The target was an XRE family transcriptional regulator from Methylobacterium, possibly a single domain of it.

Target sequence: MAPAKFRLDPAAPPRLTPEEEARLDAMTDAAITAAAEADPDNPPLTDEEIERGLFARDVRRTRKSLSLTQEGFAAALGIPLGTLRNWEQGRVRPDPALRALIRLVKDDPERAVRVLAVAS

Starting minibinder sequence: MKYTLKLTDKDGKTFEFSADSLNKAKRDILNFLIYSDEVSPEDVVIEFTADGESKGVLTAKAKEAAFKIKEYAKKLQ

This is the structural model for those sequences.
Amino acid sequence: MAPAKFRLDPAAPPRLTPEEEARLDAMTDAAITAAAEADPDNPPLTDEEIERGLFARDVRRTRKSLSLTQEGFAAALGIPLGTLRNWEQGRVRPDPALRALIRLVKDDPERAVRVLAVAS
Amino acid sequence: MKYTLKLTDKDGKTFEFSADSLNKAKRDILNFLIYSDEVSPEDVVIEFTADGESKGVLTAKAKEAAFKIKEYAKKLQ
Repeated sequence: MAPAKFRLDPAAPPRLTPEEEARLDAMTDAAITAAAEADPDNPPLTDEEIERGLFARDVRRTRKSLSLTQEGFAAALGIPLGTLRNWEQGRVRPDPALRALIRLVKDDPERAVRVLAVAS
Repeated sequence: MKYTLKLTDKDGKTFEFSADSLNKAKRDILNFLIYSDEVSPEDVVIEFTADGESKGVLTAKAKEAAFKIKEYAKKLQ
């Protein structure tokens, strides 16, 4: 049986289930040994780094779903190309309005592009 | 010690990421999740092994998997 999956709640970040926590605790001594052997050139990931990367992924997948180049998508959204490239390179942690914009574009990309092109 | 993270997507496609550093293996699979176009984004299964021995399995959507992988590293650091 798959481990218990935490409940989907788009307003709340995922949390570990008790089963997942027990599994993590059982690994503690081995994990300490592995961490001591970690390559010092490979620092741990941060929340901000992951959030920037996931936003980059969302933007890129949305653009590719429309079969657009970065230049074409930037033009369709009415934004500078350099801004879009920064998004896709993981250099931007999106604020809630930007997250909402991309979510709307993902939901119906052709309609969103048509609306945004008219509004700009 | 050799760590392997094996990702299986919803369609049954598998991808493996191995390294002598746990943080490197985790970073490699996360970069794949973020930048690769080859995996379906919905549900993934990730199995952790060390020297061939399974240490855990998680099932989550790709976005949730990214944070769960980090939480393992953060707790382990």

All structures and binding effects here were predicted by assessing computer-modelled interfaces, and none was measured.

The first candidate combined Ser36Trp and Glu64Trp, and computed binding went down sharply from the starting design, which remained the reference. The binder's loop residue Ser36 had only grazed the target's Arg60 and Arg61, while Glu64, in binder helix 2, had no consistent contact. The variant could not be placed reliably on the target. Two large indole rings may have been hard to accommodate, but neither could be blamed individually.

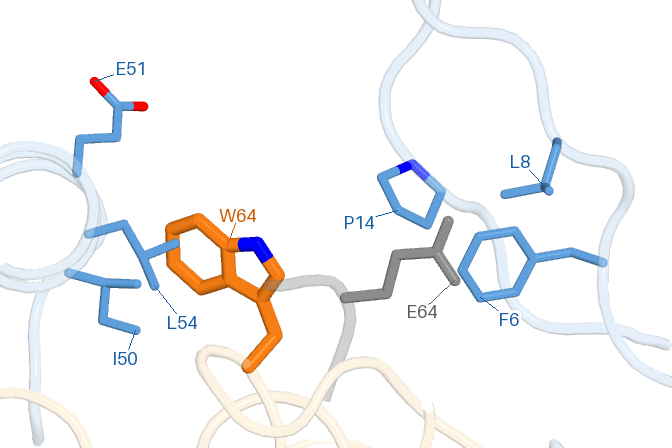
Glu64Trp laid onto the earlier pose near target Phe6, Leu8, Pro14, Ile50, Glu51 and Leu54, with the old side chain gray, the new one orange and target residues blue. The close-ups each come from a single predicted structure, whose polar contacts are dashed; the text follows the consensus of the predictions, so the two can differ.

With Glu71Lys, in helix 2, computed binding went down. Glu71 had sat near the target's Asp47, so reversing its charge might have been expected to relieve repulsion. Instead the modelled pose became uncertain, which the contacts did not explain. The mutation was dropped.

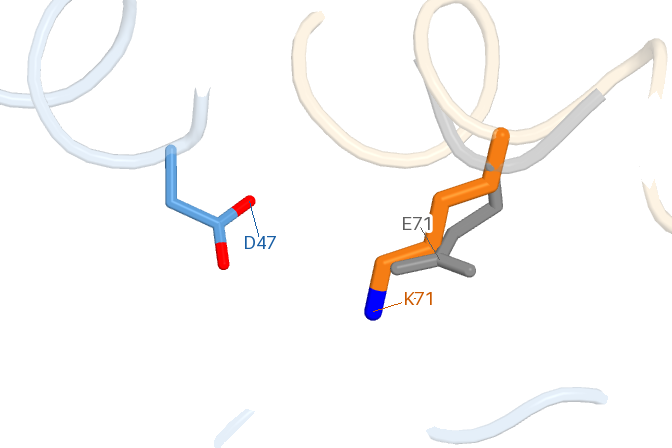
Glu71Lys laid onto the earlier pose beside target Asp47.

Leu58Phe and Lys63Glu together sent computed binding up. Position 58, in strand 4, had no lasting target contact in either form. In helix 2, Glu63 kept the lysine's contact with target Leu54 but exchanged a salt bridge to Asp58 for a like-charge pairing, while the unfavorable pairing with target Lys106 disappeared. Elsewhere, binder Leu22 reached target Ile32, and the backbone of Ala73 hydrogen-bonded to target Thr33. Credit could not be divided between the mutations, and both entered the new reference.

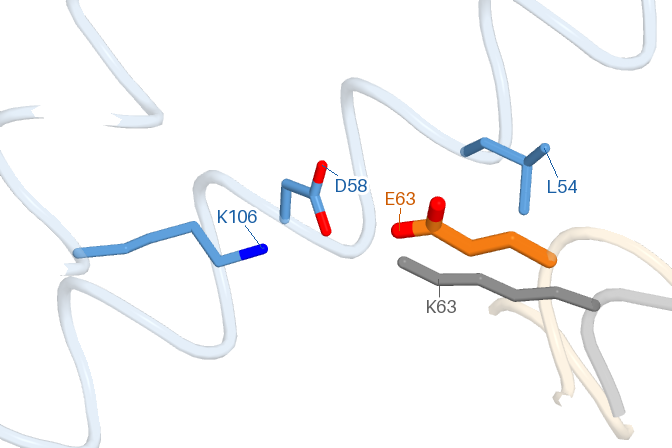
Lys63Glu with target Leu54, Asp58 and Lys106.

Computed binding went down for Lys55Val, in strand 4. The lysine had rested against target Thr28, a contact the shorter valine did not maintain. The binder shifted, its Tyr3 and Leu22 leaving target Ile32 and its Asn23 losing contact with Pro43. The lysine's reach may have helped steady this edge of the interface, and it was retained.

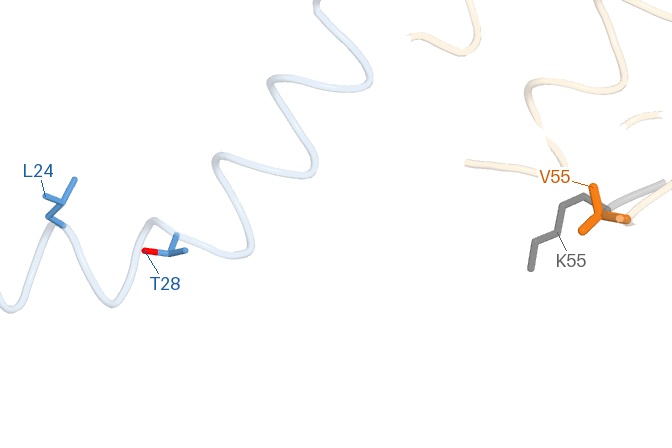
Lys55Val near target Leu24 and Thr28.

Leu30Glu, in helix 1, drove computed binding far down. Leu30 had nestled against the target's Leu45 and Ile50, and with glutamate no dependable pose emerged. A carboxylate among these hydrocarbon side chains would probably give up water without finding a polar partner. Leucine stayed.

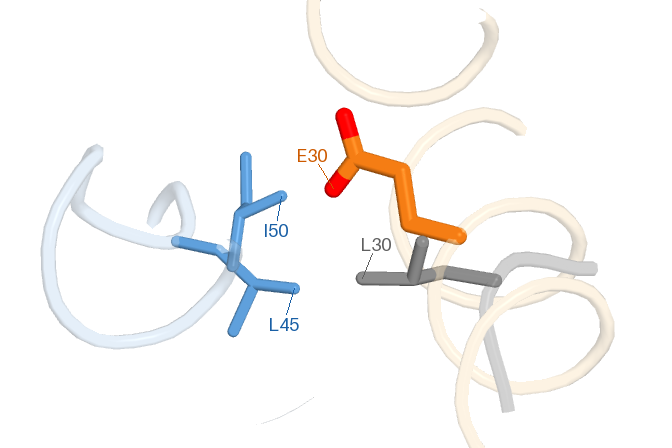
Leu30Glu with target Leu45 and Ile50.

The next candidate paired Lys70Gln with Ala73Leu, both in helix 2, and computed binding went down steeply. Lys70 had laid its long chain along target Leu45, Thr46, Asp47 and Ile50 and formed a salt bridge with Asp47. Ala73 had touched target Ile32 and hydrogen-bonded through its backbone to Thr33. The variant had no trustworthy placement. Lost charge, added bulk or both could have been responsible, and neither mutation was kept.

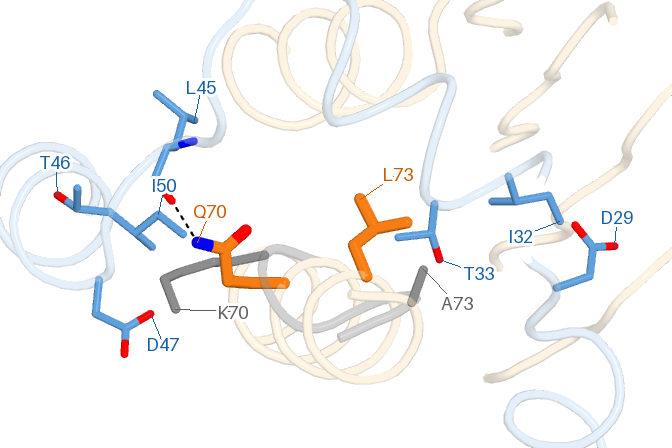
Lys70Gln and Ala73Leu with target Asp29, Ile32, Thr33, Leu45, Thr46, Asp47 and Ile50.

For Asn23Met with Asp37Ile, computed binding went down by a wide margin. Asn23, in helix 1, had hydrogen-bonded to the backbone of target Ala36 and Asn42 and leaned on Asn42 and Pro43. The binder's loop residue Asp37 had formed salt bridges with target Arg60 and Lys64. Neither hydrophobic replacement could reproduce those polar bonds, a plausible reason why the pose became unreliable, though their effects were not separated. The reference stood.

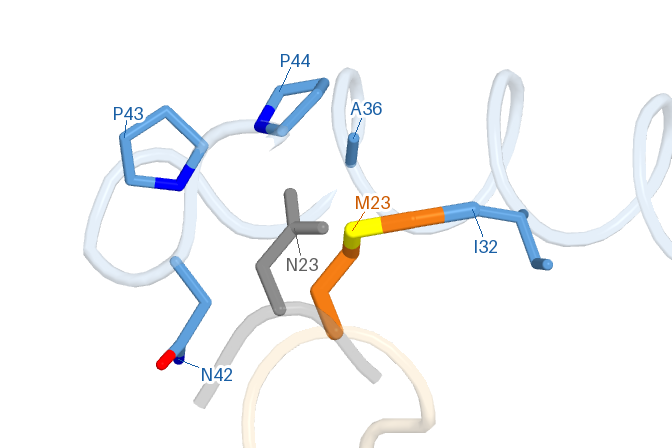
Asn23Met with target Ile32, Ala36, Asn42, Pro43 and Pro44.

Arg27Phe and Ala73Gly brought computed binding down. In helix 1, Arg27 had hydrogen-bonded to the backbone of target Pro43, lain against Leu45 and formed a salt bridge with Glu49. Phenylalanine preserved only the Leu45 contact. Gly73 kept the backbone bond to target Thr33 but, lacking a methyl group, lost Ile32. Binder Lys70 also came away from target Leu45 and Thr46. Either mutation could have contributed, and both were discarded.

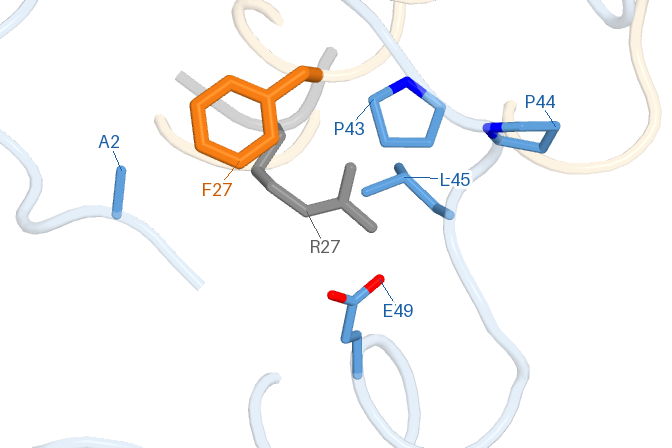
Arg27Phe with target Ala2, Pro43, Pro44, Leu45 and Glu49.

When Arg27Met was combined with Lys75Met, computed binding went down heavily. Methionine could mimic the arginine's hydrocarbon stem but not its bonds to target Pro43 and Glu49, and Lys75, in helix 2, had been touching target Asp25. The pose was left uncertain. Both candidates lacking Arg27 thus suggested that its charged tip mattered, although each carried a second mutation. The reference was unchanged.

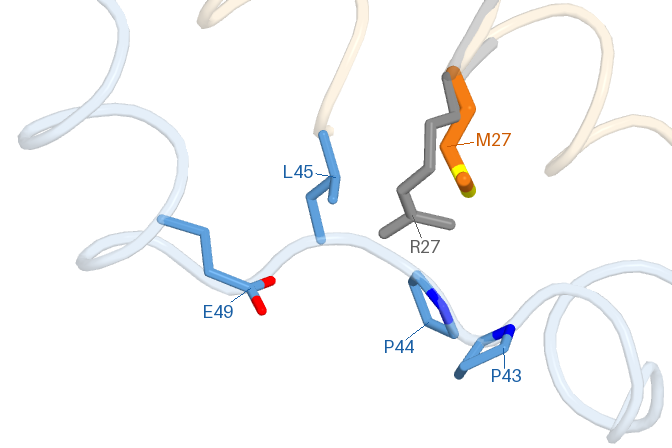
Arg27Met with target Pro43, Pro44, Leu45 and Glu49.

Tyr35Arg, in helix 1, took computed binding a long way down. The tyrosine had only brushed target Gly53, Ala56, Arg60, Glu88, Gln89 and Gly90. Arg35 made a backbone hydrogen bond to Arg60, but binder Ser21, Asn23 and Lys70 lost contacts with target Asn42, Pro43 and Leu45, respectively. A positive charge near Arg60 may have suited the site less than an aromatic ring, though the local contacts hardly explained so large a drop. Tyrosine was kept.

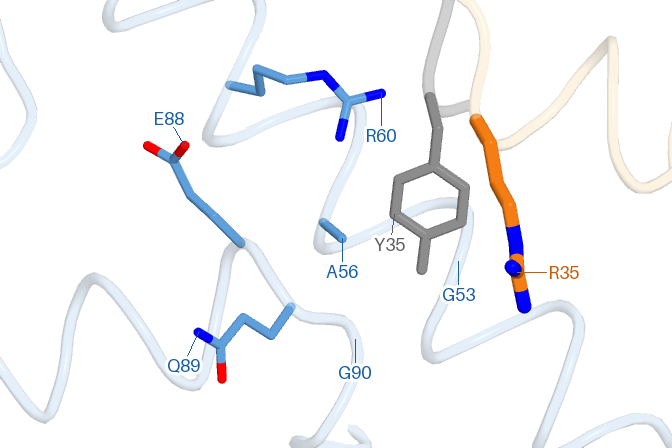
Tyr35Arg with target Gly53, Ala56, Arg60, Glu88, Gln89 and Gly90.

Computed binding went up with Ile34Phe, in helix 1. Isoleucine had covered target Gly53 and made a backbone hydrogen bond to Arg60. Phenylalanine did both and also reached Ile50 and Leu54. Because glycine has no side chain, it probably left a hollow on the target helix that the ring filled more fully. The binder shifted, settling Tyr35 against target Ala56 and Gly90 and adding a backbone bond from Ser36 to Arg60, while giving up contacts with target Ile32 and Asp39. This candidate became the reference.

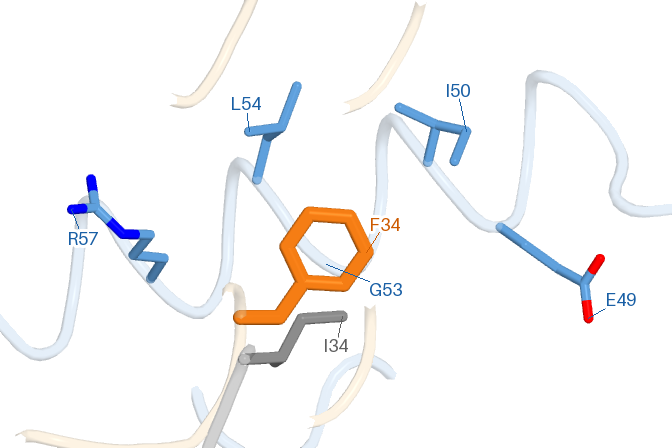
Ile34Phe with target Glu49, Ile50, Gly53, Leu54 and Arg57.

Ser36Asn left computed binding about level. The loop's backbone bond to target Arg60 faded to a glancing contact, but in the shifted pose binder Asp37 lay against Arg60 and Tyr3 regained target Ile32. These changes may have offset one another, and serine was retained.

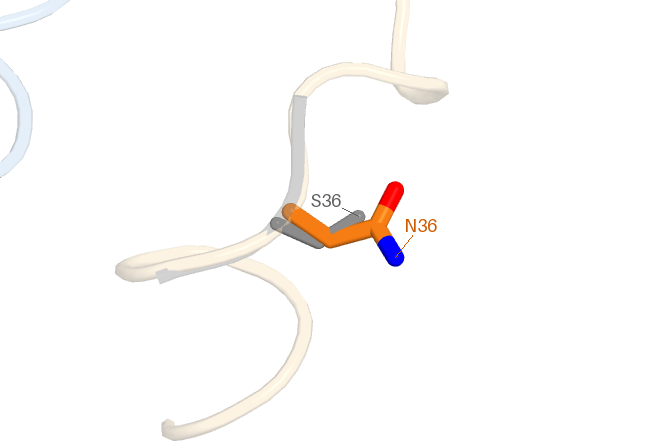
Ser36Asn with the old binder laid onto the new pose and no target residue near enough to draw.

With Lys24Ile and Ala62Leu, computed binding was essentially unchanged. Position 24, in helix 1, still touched target Asn42, and position 62, in helix 2, still touched target Arg57, so the hydrophobic replacements found no new partners. A shift added contacts with target Ile32, Ala36 and Asp39, but cost binder Val39 its backbone bond to Arg61 and Ala66 its contact with Leu54. Neither mutation was carried forward.

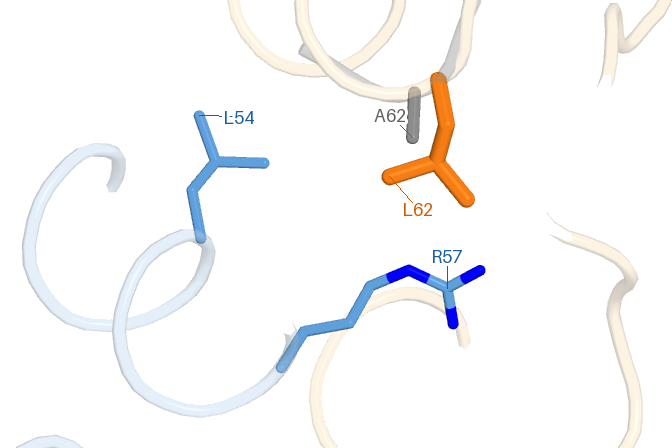
Ala62Leu near target Leu54 and Arg57, with the old binder laid onto the new pose.

Glu63Leu sent computed binding sharply down. Glu63 had rested on target Leu54, seemingly a suitable neighbor for leucine, yet the binder adopted a different pose in which Leu63 merely skimmed target Met27. Since lysine and glutamate had both supported the usual arrangement, a long side chain with a charged end may have suited this spot between the nonpolar Leu54 and the charged Asp58 and Lys106. Glutamate stayed.

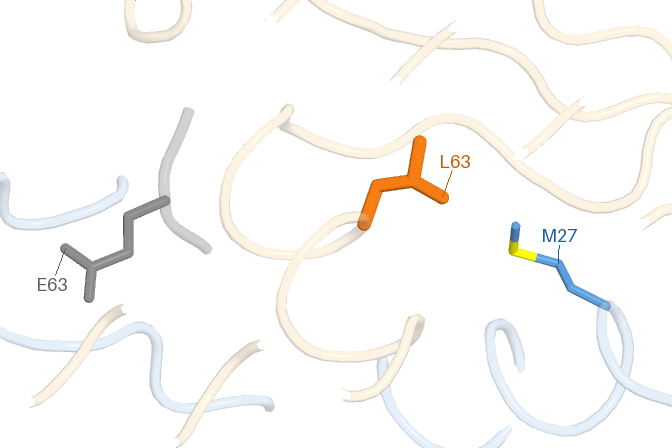
Glu63Leu near target Met27, with the old binder laid onto the new pose.

For Lys26Val, in helix 1, computed binding went up. The lysine had pressed against target Leu45, which valine scarcely reached. As the pose adjusted, binder Leu30 regained target Ile50, Ser21 hydrogen-bonded to Asp39, and the Val39 backbone bonded to Arg57. Binder Lys70 lost its packing against Leu45, and Glu71 was no longer close to target Asp47. The benefit probably came from how the whole binder settled rather than from valine's own contact. Val26 joined the reference.

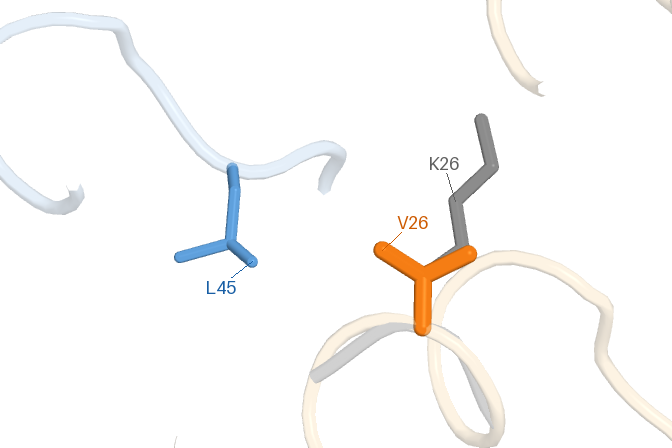
Lys26Val beside target Leu45, with the old binder laid onto the new pose.

Phe34Thr pushed computed binding far down. Threonine kept the contacts with target Gly53 and Leu54 and the backbone bond to Arg60, but lost Ile50. The binder shifted, bringing Tyr35 onto Gly53 and breaking Lys70's hydrogen bond to the target Leu45 backbone. Together with the isoleucine result, this suggested that position 34 benefited from a large nonpolar surface. Phenylalanine remained.

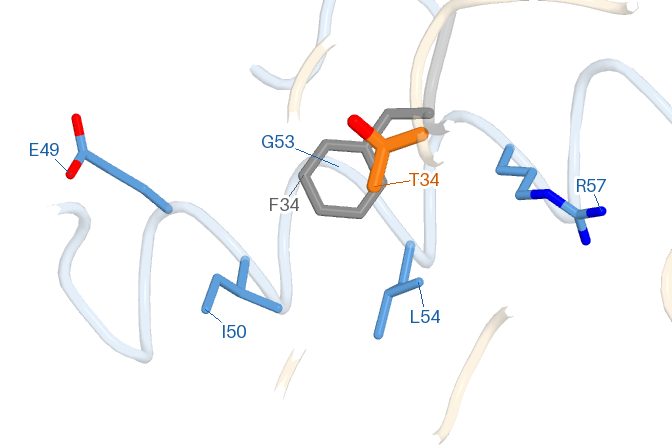
Phe34Thr with target Glu49, Ile50, Gly53, Leu54 and Arg57.

The best design carried Lys26Val, Ile34Phe, Leu58Phe and Lys63Glu. Its computed binding was far above that of the start, and its interface was predicted with confidence.

Final sequence: MKYTLKLTDKDGKTFEFSADSLNKAVRDILNFLFYSDEVSPEDVVIEFTADGESKGVFTAKAEEAAFKIKEYAKKLQ

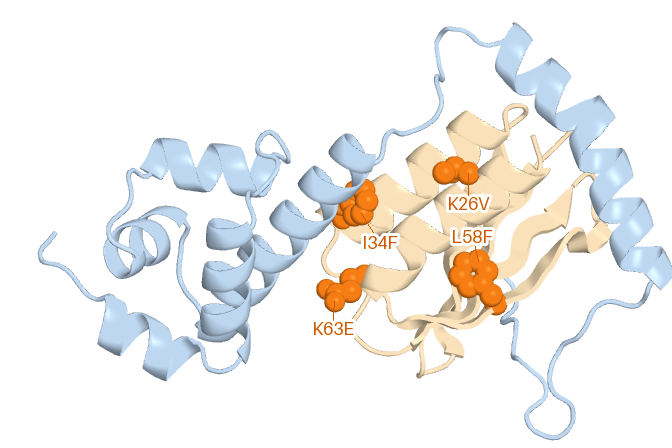
The whole final complex, with the target pale blue, the binder pale orange and side chains that differ from the start shown as orange spheres.

Overall, the predictions favored nonpolar cover for the target's Leu45, Ile50, Gly53 and Leu54, supplied by binder Leu30, Phe34, Ala66 and Phe67, with Tyr35 alongside on Ala56 and Gly90. Around this patch they favored matched polar partners, although these were changed only in paired mutations: Asn23 for the target's Asn42 backbone, Arg27 for the Pro43 backbone and Glu49, Asp37 for Arg60 and Lys64, and Lys70 for Asp47. Binder backbone at positions 33, 34, 36, 39 and 40 engaged the target's cluster of Arg57, Arg60 and Arg61. Valine was preferred to lysine at 26, and a charged residue to leucine at 63, where glutamate ultimately formed a salt bridge with target Lys106. The predictions argued against a negative charge at 30, a small polar residue at 34, arginine at 35, valine at 55, lysine at 71, and trading the polar anchors for hydrophobic side chains.